Editing a nanobody against a plant carbohydrate kinase

The target is a PfkB domain-containing carbohydrate kinase from flowering plants, possibly just one domain of it: MLQADGSNSIIIVGGANMSCWPDPLRGQDLELLSKAAVLLLQREVPDRVNVLAARAAKKSGVPVILDVGGVESPIPKELMDCVDILSPNETELARLTGMPTESFEEIAGAVVKCHEMGVKQVLVKLGAKGSAFFVEGEEPIRQPIIPAALVVDTTGAGDTFTAAFAVALVEGKPRRECLKFAAAAASLCVQVKGAIPSMPERKAVEELLESL

The starting binder is a nanobody of 126 residues: QVQLVESGGGPVEAGGSLRLSCAASGRTDDIVFMAWFRQAPGKEREFLSVLRWRSGSTSIADSVKGRFTMSRDPAKITVYLQMNGLKPEDTAVYYCAAILEGGTRVAFWPDNYKDWGQGTQVTVSS

Here is the predicted structure of the unmutated complex.
């Protein structure tokens, strides 16, 4: 399902099972994509749909963030070639690269493999160890976890993190602030039951950030 | 390479308006994005707006949404930033920047730009 809101729209492709997606995307869906500020893809969406959407986004100059979770099969090269920011957790990164991810040094080494696959920007979700943003040729930016007062349900924390990162990105926040905003959103997300509506309101995230 | 020249800055009273221009020359056929950033004293460069050249669509930072509007003149290879309702907090050097073909599509971070104008000063008095 595609969502958009105004001039800084984020389009999220998701929410339907694999058998329901059209082939090909309709012209009105393609036009909406061309006006988006960022496209957020999930591997739970069929690869053919993700490839079509990612190619349309690339053609229109729209950045693509791919959340790696949900599917263990390899990422098709034709999808990977359209991805600007890859967003794995530790386990997904290890699976994707065939490399260990138990230390930060090992994670950085595995990210180099992602760079060799053609993705220059990698957003690694590290659970209790926080997160890190890697750009090929640059020092990584690390974000410590923002502790939750009460952990109720971690379902959807990674999805919330990546979506909040995208929100901060399209608002033009610096990379460190994007990571911190995403960490705050994930911290609030784990304090509420269920994945939907686990995405916290912007006001709540801003209030948490101000209290730190 | 593309060369970018900003103009239209200067002093303005709070509540007033200014229109900044940025004219591009050189390898203009390769332009994918043109953007406006600003840098207030002691602060990092802040994203304001980006225009995707092919489609003409724009993205505006939330901090200035409703007050600032980005537009272009394709014939002159020029982008504009219309700034209304100016506040003392808008005092900064305003920069134009571009990303050419082969560059990143993540056009919101100043670190991703390598073609910059010299900047134009905007000073908003109370």
């Amino acid at each position: 399902m595609l969502q958009a809101d105004g001039s800084n729209s984020i389009i999220i492709v998701g929410g339907a099972n694999m058998s329901c997606w059209p082939d090909p995307l309709r012209g009105q869906d393609l036009e909406l994509l061309s006006k988006a500020a960022v496209l957020l893809l999930q591997r739970e969406v069929p690869d053919r749909v993700n490839v079509l959407a990612a190619r349309a986004a690339k053609k229109s100059g729209v950045p693509v963030i791919l959340d790696v979770g949900g599917v263990e099969s390899p990422i098709p090269k034709e999808l990977m070639d359209c991805v600007d920011i890859l967003s794995p957790n530790e386990t997904e990164l290890a699976r994707l690269t065939g490399m260990p991810t138990e230390s930060f040094e090992e994670i950085a080494g595995a990210v180099v493999k992602c760079h060799e696959m053609g993705v220059k920007q990698v957003l690694v979700k590290l659970g209790a160890k926080g997160s890190a943003f890697f750009v090929e040729g640059e020092e990584p930016i690390r974000q410590p976890i923002i502790p939750a007062a009460l952990v109720v349900d971690t379902t959807g924390a990674g999805d919330t993190f990546t979506a909040a990162f995208a929100v901060a990105l399209v608002e033009g926040k610096p990379r460190r602030e994007c990571l911190k905003f995403a960490a705050a959103a994930a911290s609030l997300c784990v304090q509420v039951k269920g994945a939907i509506p686990s995405m916290p309101e912007r006001k709540a995230v801003e209030e948490l950030l101000e209290s730190l | 390479q593309v060369q970018l020249v900003e103009s239209g800055g200067g002093p303005v009273e709070a509540g007033g308006s200014l229109r900044l221009s940025c004219a591009a020359s050189g390898r203009t056929d390769d332009i994918v994005f043109m953007a406006w950033f600003r840098q207030a004293p002691g602060k990092e460069r802040e994203f304001l707006s980006v225009l995707r050249w092919r489609s003409g669509s724009t993205s505006i930072a939330d901090s200035v949404k409703g007050r600032f509007t980005m537009s272009r003149d394709p014939a002159k290879i020029t982008v504009y930033l219309q700034m209304n309702g100016l506040k003392p907090e808008d005092t900064a050097v305003y920069y134009c920047a571009a990303i050419l073909e082969g560059g990143t599509r993540v056009a919101f971070w100043p670190d991703n730009y390598k073609d910059w104008g010299q900047g134009t000063q905007v000073t908003v008095s109370s």

The site combines target loops around A37, G61 to P63 and D84 with a largely hydrophobic patch formed by F133 on a strand and helical residues including L169, V170 and C178, with R175 alongside. The nanobody reaches it mainly through CDR3, with further contacts from CDR1, CDR2 and the framework. Numbering is sequential along each chain, not by an antibody scheme. All structures and binding outcomes here are computed, not measured. Each design is built on and compared with the current lead, initially the starting nanobody.

The first design, V106P/F108R in CDR3, is far inferior by the score. Binder V106 lies against target D84 and I85, and binder F108 against target L169 and V170. The edited nanobody has no reliable placement. Proline may distort the loop, and arginine brings charge to a greasy surface, but the two effects cannot be separated.

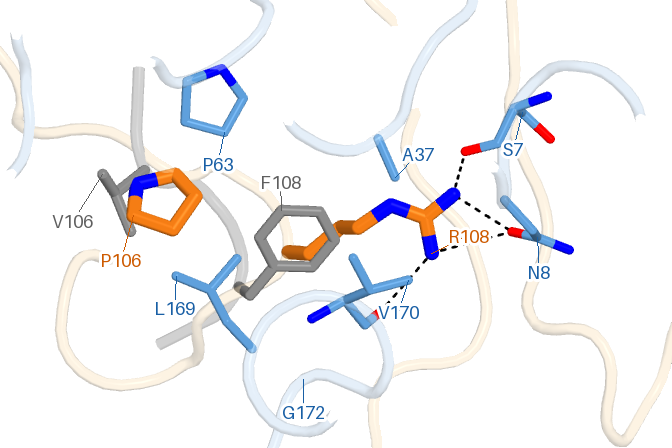
V106P/F108R near target P63, L169 and V170, with old side chains in gray, new ones in orange and target residues in blue. The close-ups each come from a single predicted structure, whose polar contacts are dashed; the description keeps to bonds found in a majority of the models.

With R105->D, predicted binding is sharply reduced. This CDR3 arginine rests along target K58 and G61 to P63, hydrogen bonds to the backbone of V62 and C82, and forms a salt bridge with D84. Aspartate yields no dependable model of the complex, plausibly because it is short, cannot donate those bonds and would repel D84.

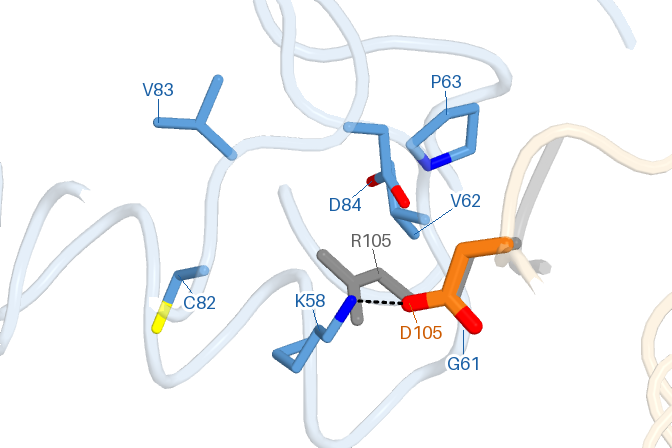
R105D with target K58, V62, C82 and D84.

T104->I, next door, has a strongly negative predicted effect, and the binder finds no settled position. The threonine only grazes target Q121, so its contacts do not explain a loss this large. A small polar side chain may matter for the shape or surroundings of the loop.

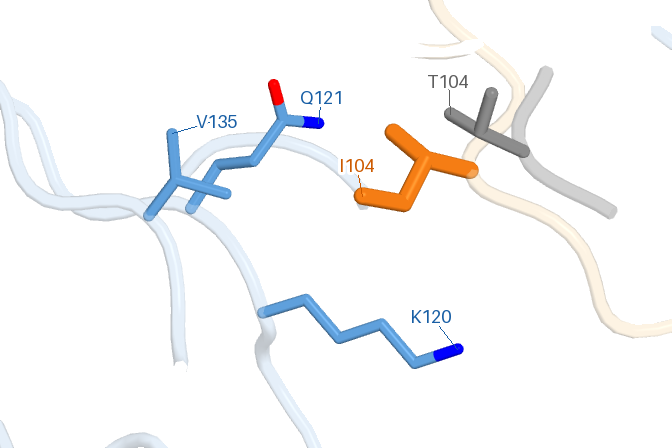
T104I with target K120, Q121 and V135.

In CDR2, S59->Y leaves predicted binding essentially unchanged. The serine skims target S7, N8 and A37, whereas tyrosine packs against A37 and V170 and hydrogen bonds to the V170 backbone. Meanwhile, binder I60 loses its backbone bond to target N8, and binder D62 stops packing against E171. Gains and losses may cancel, and the edit is not kept.

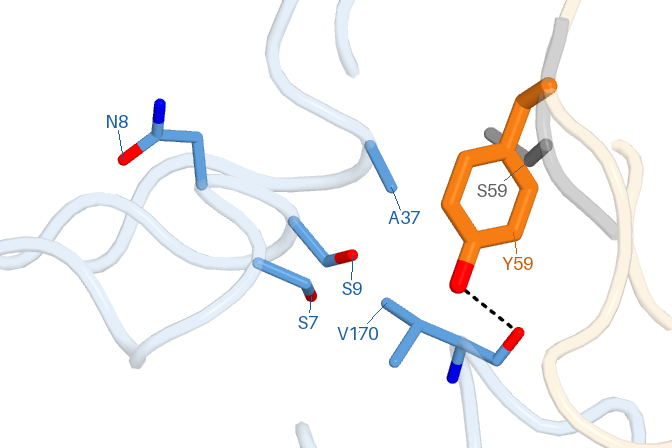
S59Y with target N8, A37 and V170.

R52->L, also in CDR2, is predicted to destabilize the complex severely. The arginine hydrogen bonds to the backbone of target A37, which a leucine side chain cannot do. No convincing binding mode remains, suggesting that this polar link to the target loop matters.

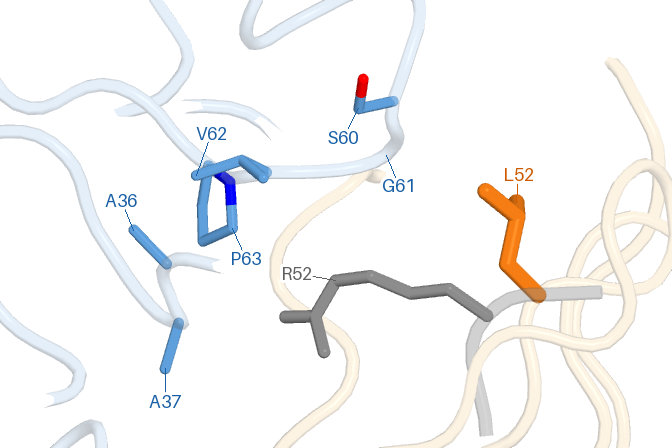
R52L with target A36, A37 and G61.

For S59->T, the predicted effect is neutral. Threonine brushes target A37 and V170, a contact as faint as the serine's. Position 59 appears to accept both small and large side chains, and the lead keeps its serine.

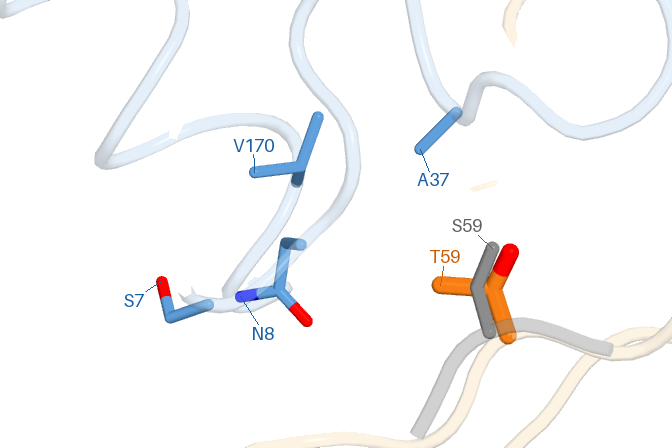
S59T with target N8, A37 and V170.

F108->K reduces predicted binding. Lysine reaches target V170 and G172 and hydrogen bonds to the V170 backbone, but gives up the phenylalanine's packing on L169. New hydrogen bonds appear from binder R52, S59 and T104, yet the design still falls behind. The likely lesson is that polar contacts do not make up for hydrophobic cover on L169.

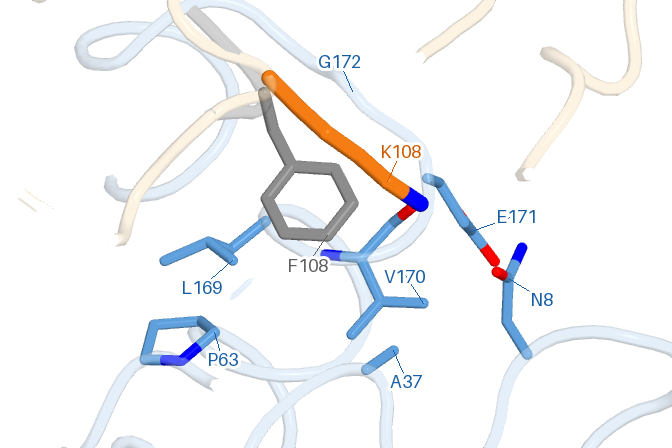
F108K with target L169, V170 and G172.

The CDR3 pair W109->F/D111->E is superior by the score and becomes the current lead. Phenylalanine keeps the tryptophan's packing on target F133, L169, R175 and C178, while dropping F165, P174 and a hydrogen bond to the K173 backbone. Glutamate preserves the salt bridge to target R175, although binder N112 loses its bond to that residue. Elsewhere, binder R52 gains bonds to the backbone of target A36 and G61, and binder V106 packs against Q121. A smaller ring and a longer acid may let the nanobody seat better, but neither edit can be credited alone.

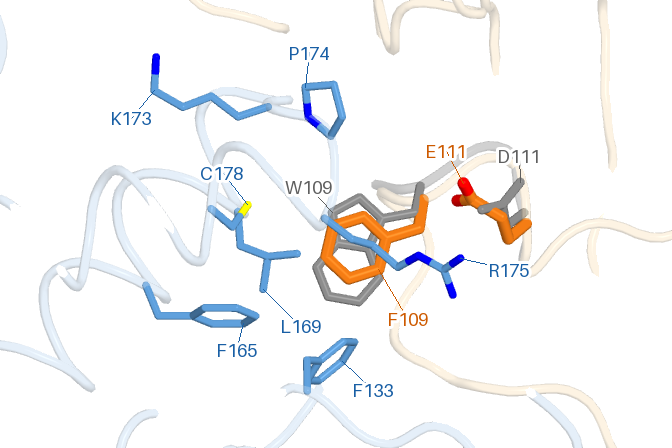
W109F/D111E with target F133, L169, R175 and C178.

On this new lead, R105->G/E111->S greatly reduces predicted binding and leaves the binder's position uncertain. The edits remove the salt bridges to target D84 and R175, and glycine also forfeits the arginine's packing along the target loop. Either loss could be responsible.

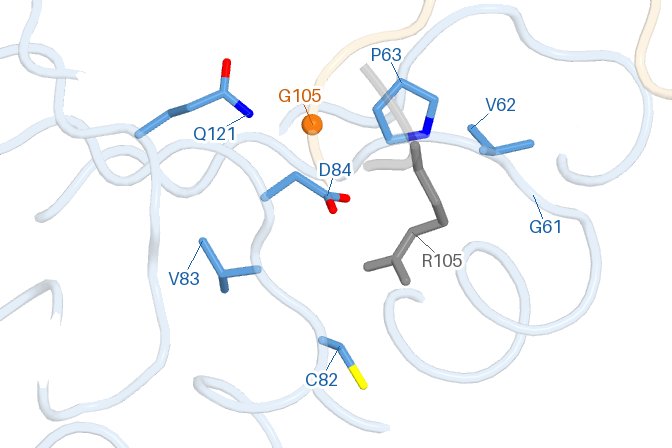
R105G, with the variant laid onto the earlier design's pose, near target V62, C82 and D84.

D29->S/S55->T makes no real difference to predicted binding and is not carried forward. Position 29 in CDR1 has no consistent target contact with either residue. In CDR2, T55 just reaches target S34, where the serine made no lasting contact, and binder R52 loses its bond to A36. Both edited positions seem peripheral.

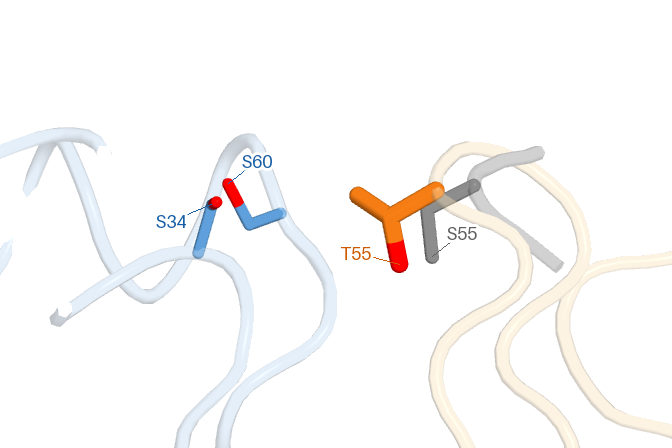
S55T with target S34 and S60.

The predicted effect of F108->W/F109->G is strongly negative, with no trustworthy docking. Glycine removes the ring lying on target F133, L169 and C178, while tryptophan adds bulk beside L169 and V170. An uncovered hydrophobic patch is a plausible cause, though crowding at 108 could contribute.

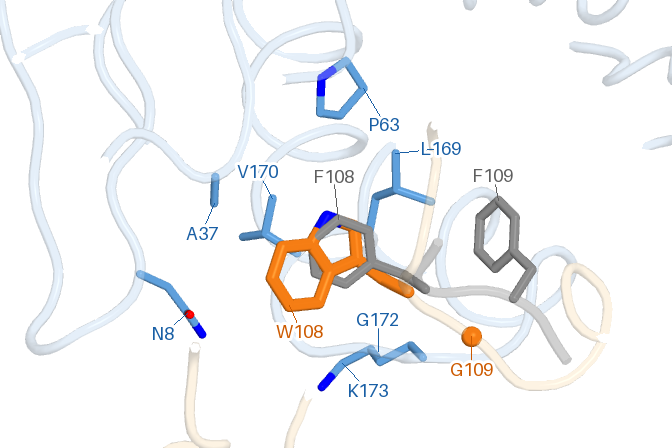
F108W/F109G with target L169, V170 and K173.

R52->P/F109->H is far inferior by the score and gives no well-defined complex. Proline cannot reproduce the arginine's bonds to the backbone of target A36, A37 and G61, and histidine is a more polar ring for the patch around L169. Given the leucine result, losing R52 might be enough by itself.

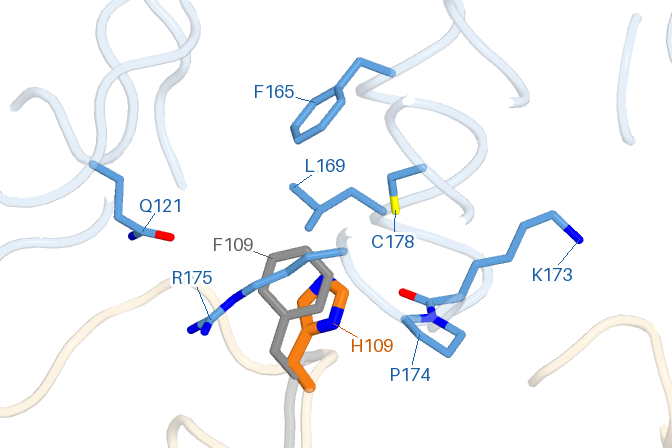
F109H with target L169, R175 and C178.

R105->S/F108->M is predicted to destabilize the complex greatly, and the model cannot place the binder with confidence. Serine is probably too short to span the arginine's partners, from target V62 to D84. Methionine remains hydrophobic enough in principle for L169 and V170, which makes the edit at 105 the likelier cause.

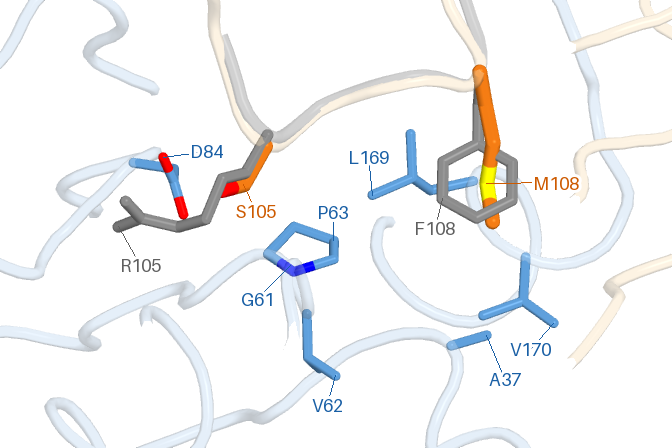
R105S/F108M with target V62, D84, L169 and V170.

With F33->N in CDR1, predicted binding is improved, and this design becomes the current lead. In the outgoing lead the phenylalanine only grazes target G61, and asparagine makes no persistent contact at all. Binder R105 gains a hydrogen bond from its backbone to target D84, while binder R52 loses its bond to G61 and binder R54 now lies near the like-charged K59. The contacts do not clearly explain the gain, though removing a little-used ring may give neighboring residues room to settle.

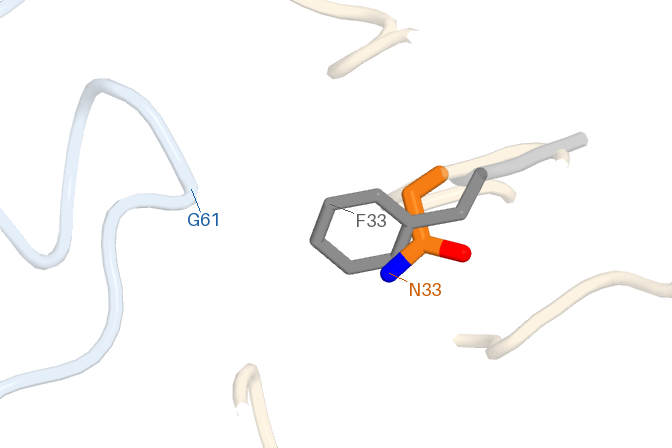
F33N with target G61.

R105->I/F109->R lowers predicted binding steeply, leaving no credible arrangement of the two proteins. Isoleucine can offer neither a salt bridge to target D84 nor side-chain bonds to V62 and C82. Arginine at 109 would put a positive charge on the hydrophobic patch, close to target R175. Both edits look poorly matched to their surroundings.

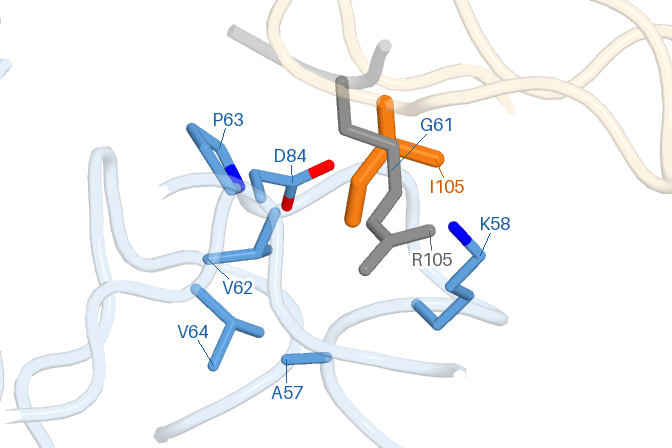
R105I with target K58, V62, P63 and D84.

For R52->I/F109->L, the predicted effect is heavily negative, and the binding mode is unresolved. In the current lead, R52 bonds to the backbone of target A36 and lies against G61 and V62. Isoleucine would lose that bond, and leucine would replace the flat ring against target F133 and C178. Since R52 is also removed, this says little about leucine at 109 alone.

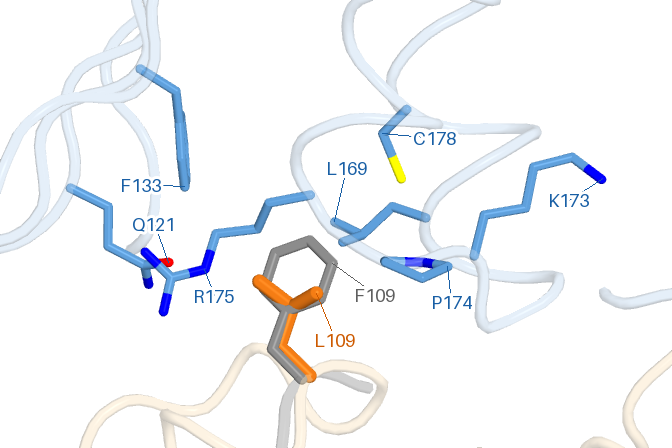
F109L with target F133, L169 and C178.

S55->Q/F108->M leaves predicted binding about where it was, so the lead stands. Glutamine turns light touches on target S34 and S60 into packing and adds a hydrogen bond to S60. Methionine holds on to target L169 but loses the phenylalanine's contacts with A37 and V170. The edits may offset each other, or both may matter little. Methionine's acceptance here supports the idea that R105S drove the earlier loss.

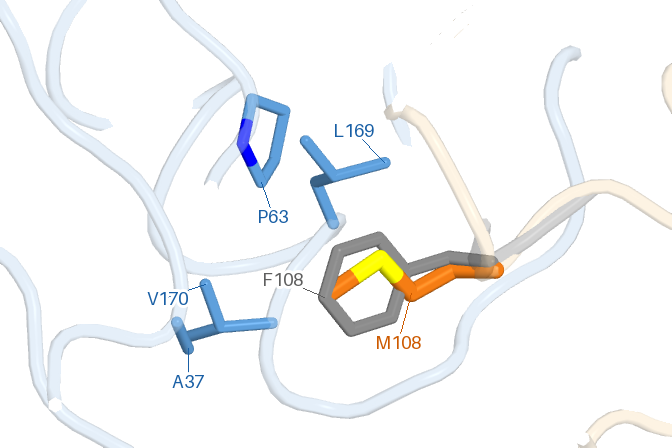
F108M with target A37, L169 and V170.

The best design overall carries F33->N/W109->F/D111->E. It is far superior to the start by the score, and its interface is predicted with confidence: QVQLVESGGGPVEAGGSLRLSCAASGRTDDIVNMAWFRQAPGKEREFLSVLRWRSGSTSIADSVKGRFTMSRDPAKITVYLQMNGLKPEDTAVYYCAAILEGGTRVAFFPENYKDWGQGTQVTVSS

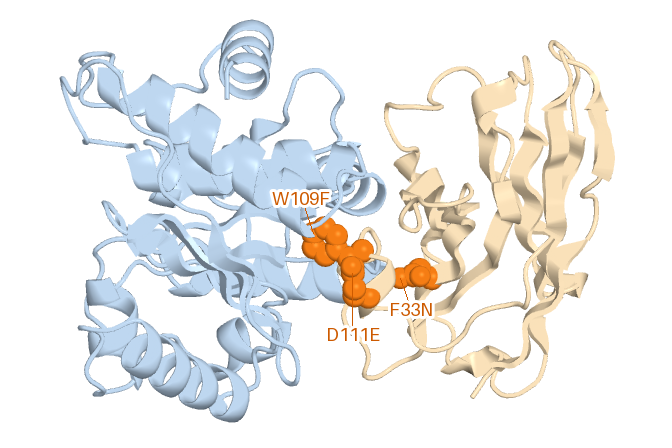
The whole final complex, with the target in pale blue, the binder in pale orange and side chains that differ from the start as orange spheres.

For this target, the predictions favor arginines at binder positions 105 and 52. R105 pairs with target D84 and bonds to the backbone of V62 and C82, while R52 bonds to the backbone around A36 and A37. Every design replacing either one fares far worse, including a single edit at each. The predictions also favor keeping threonine at 104, which hydrogen bonds to target D84 and Q121 in the final model, and valine at 106, against D84, I85 and Q121.

On the hydrophobic patch, they favor a nonpolar side chain at binder 108 to cover target L169, phenylalanine at 109 against F133 and C178, and an acid at 111 to pair with R175. The evidence for 106, 109 and 111 comes only from combined edits. Binder 33 does better as asparagine than as phenylalanine, and the changes tried at 29, 55 and 59 matter little. The things to avoid are losing either arginine, placing isoleucine at 104, putting positive charge on the hydrophobic patch, and assuming that more contacts mean tighter predicted binding.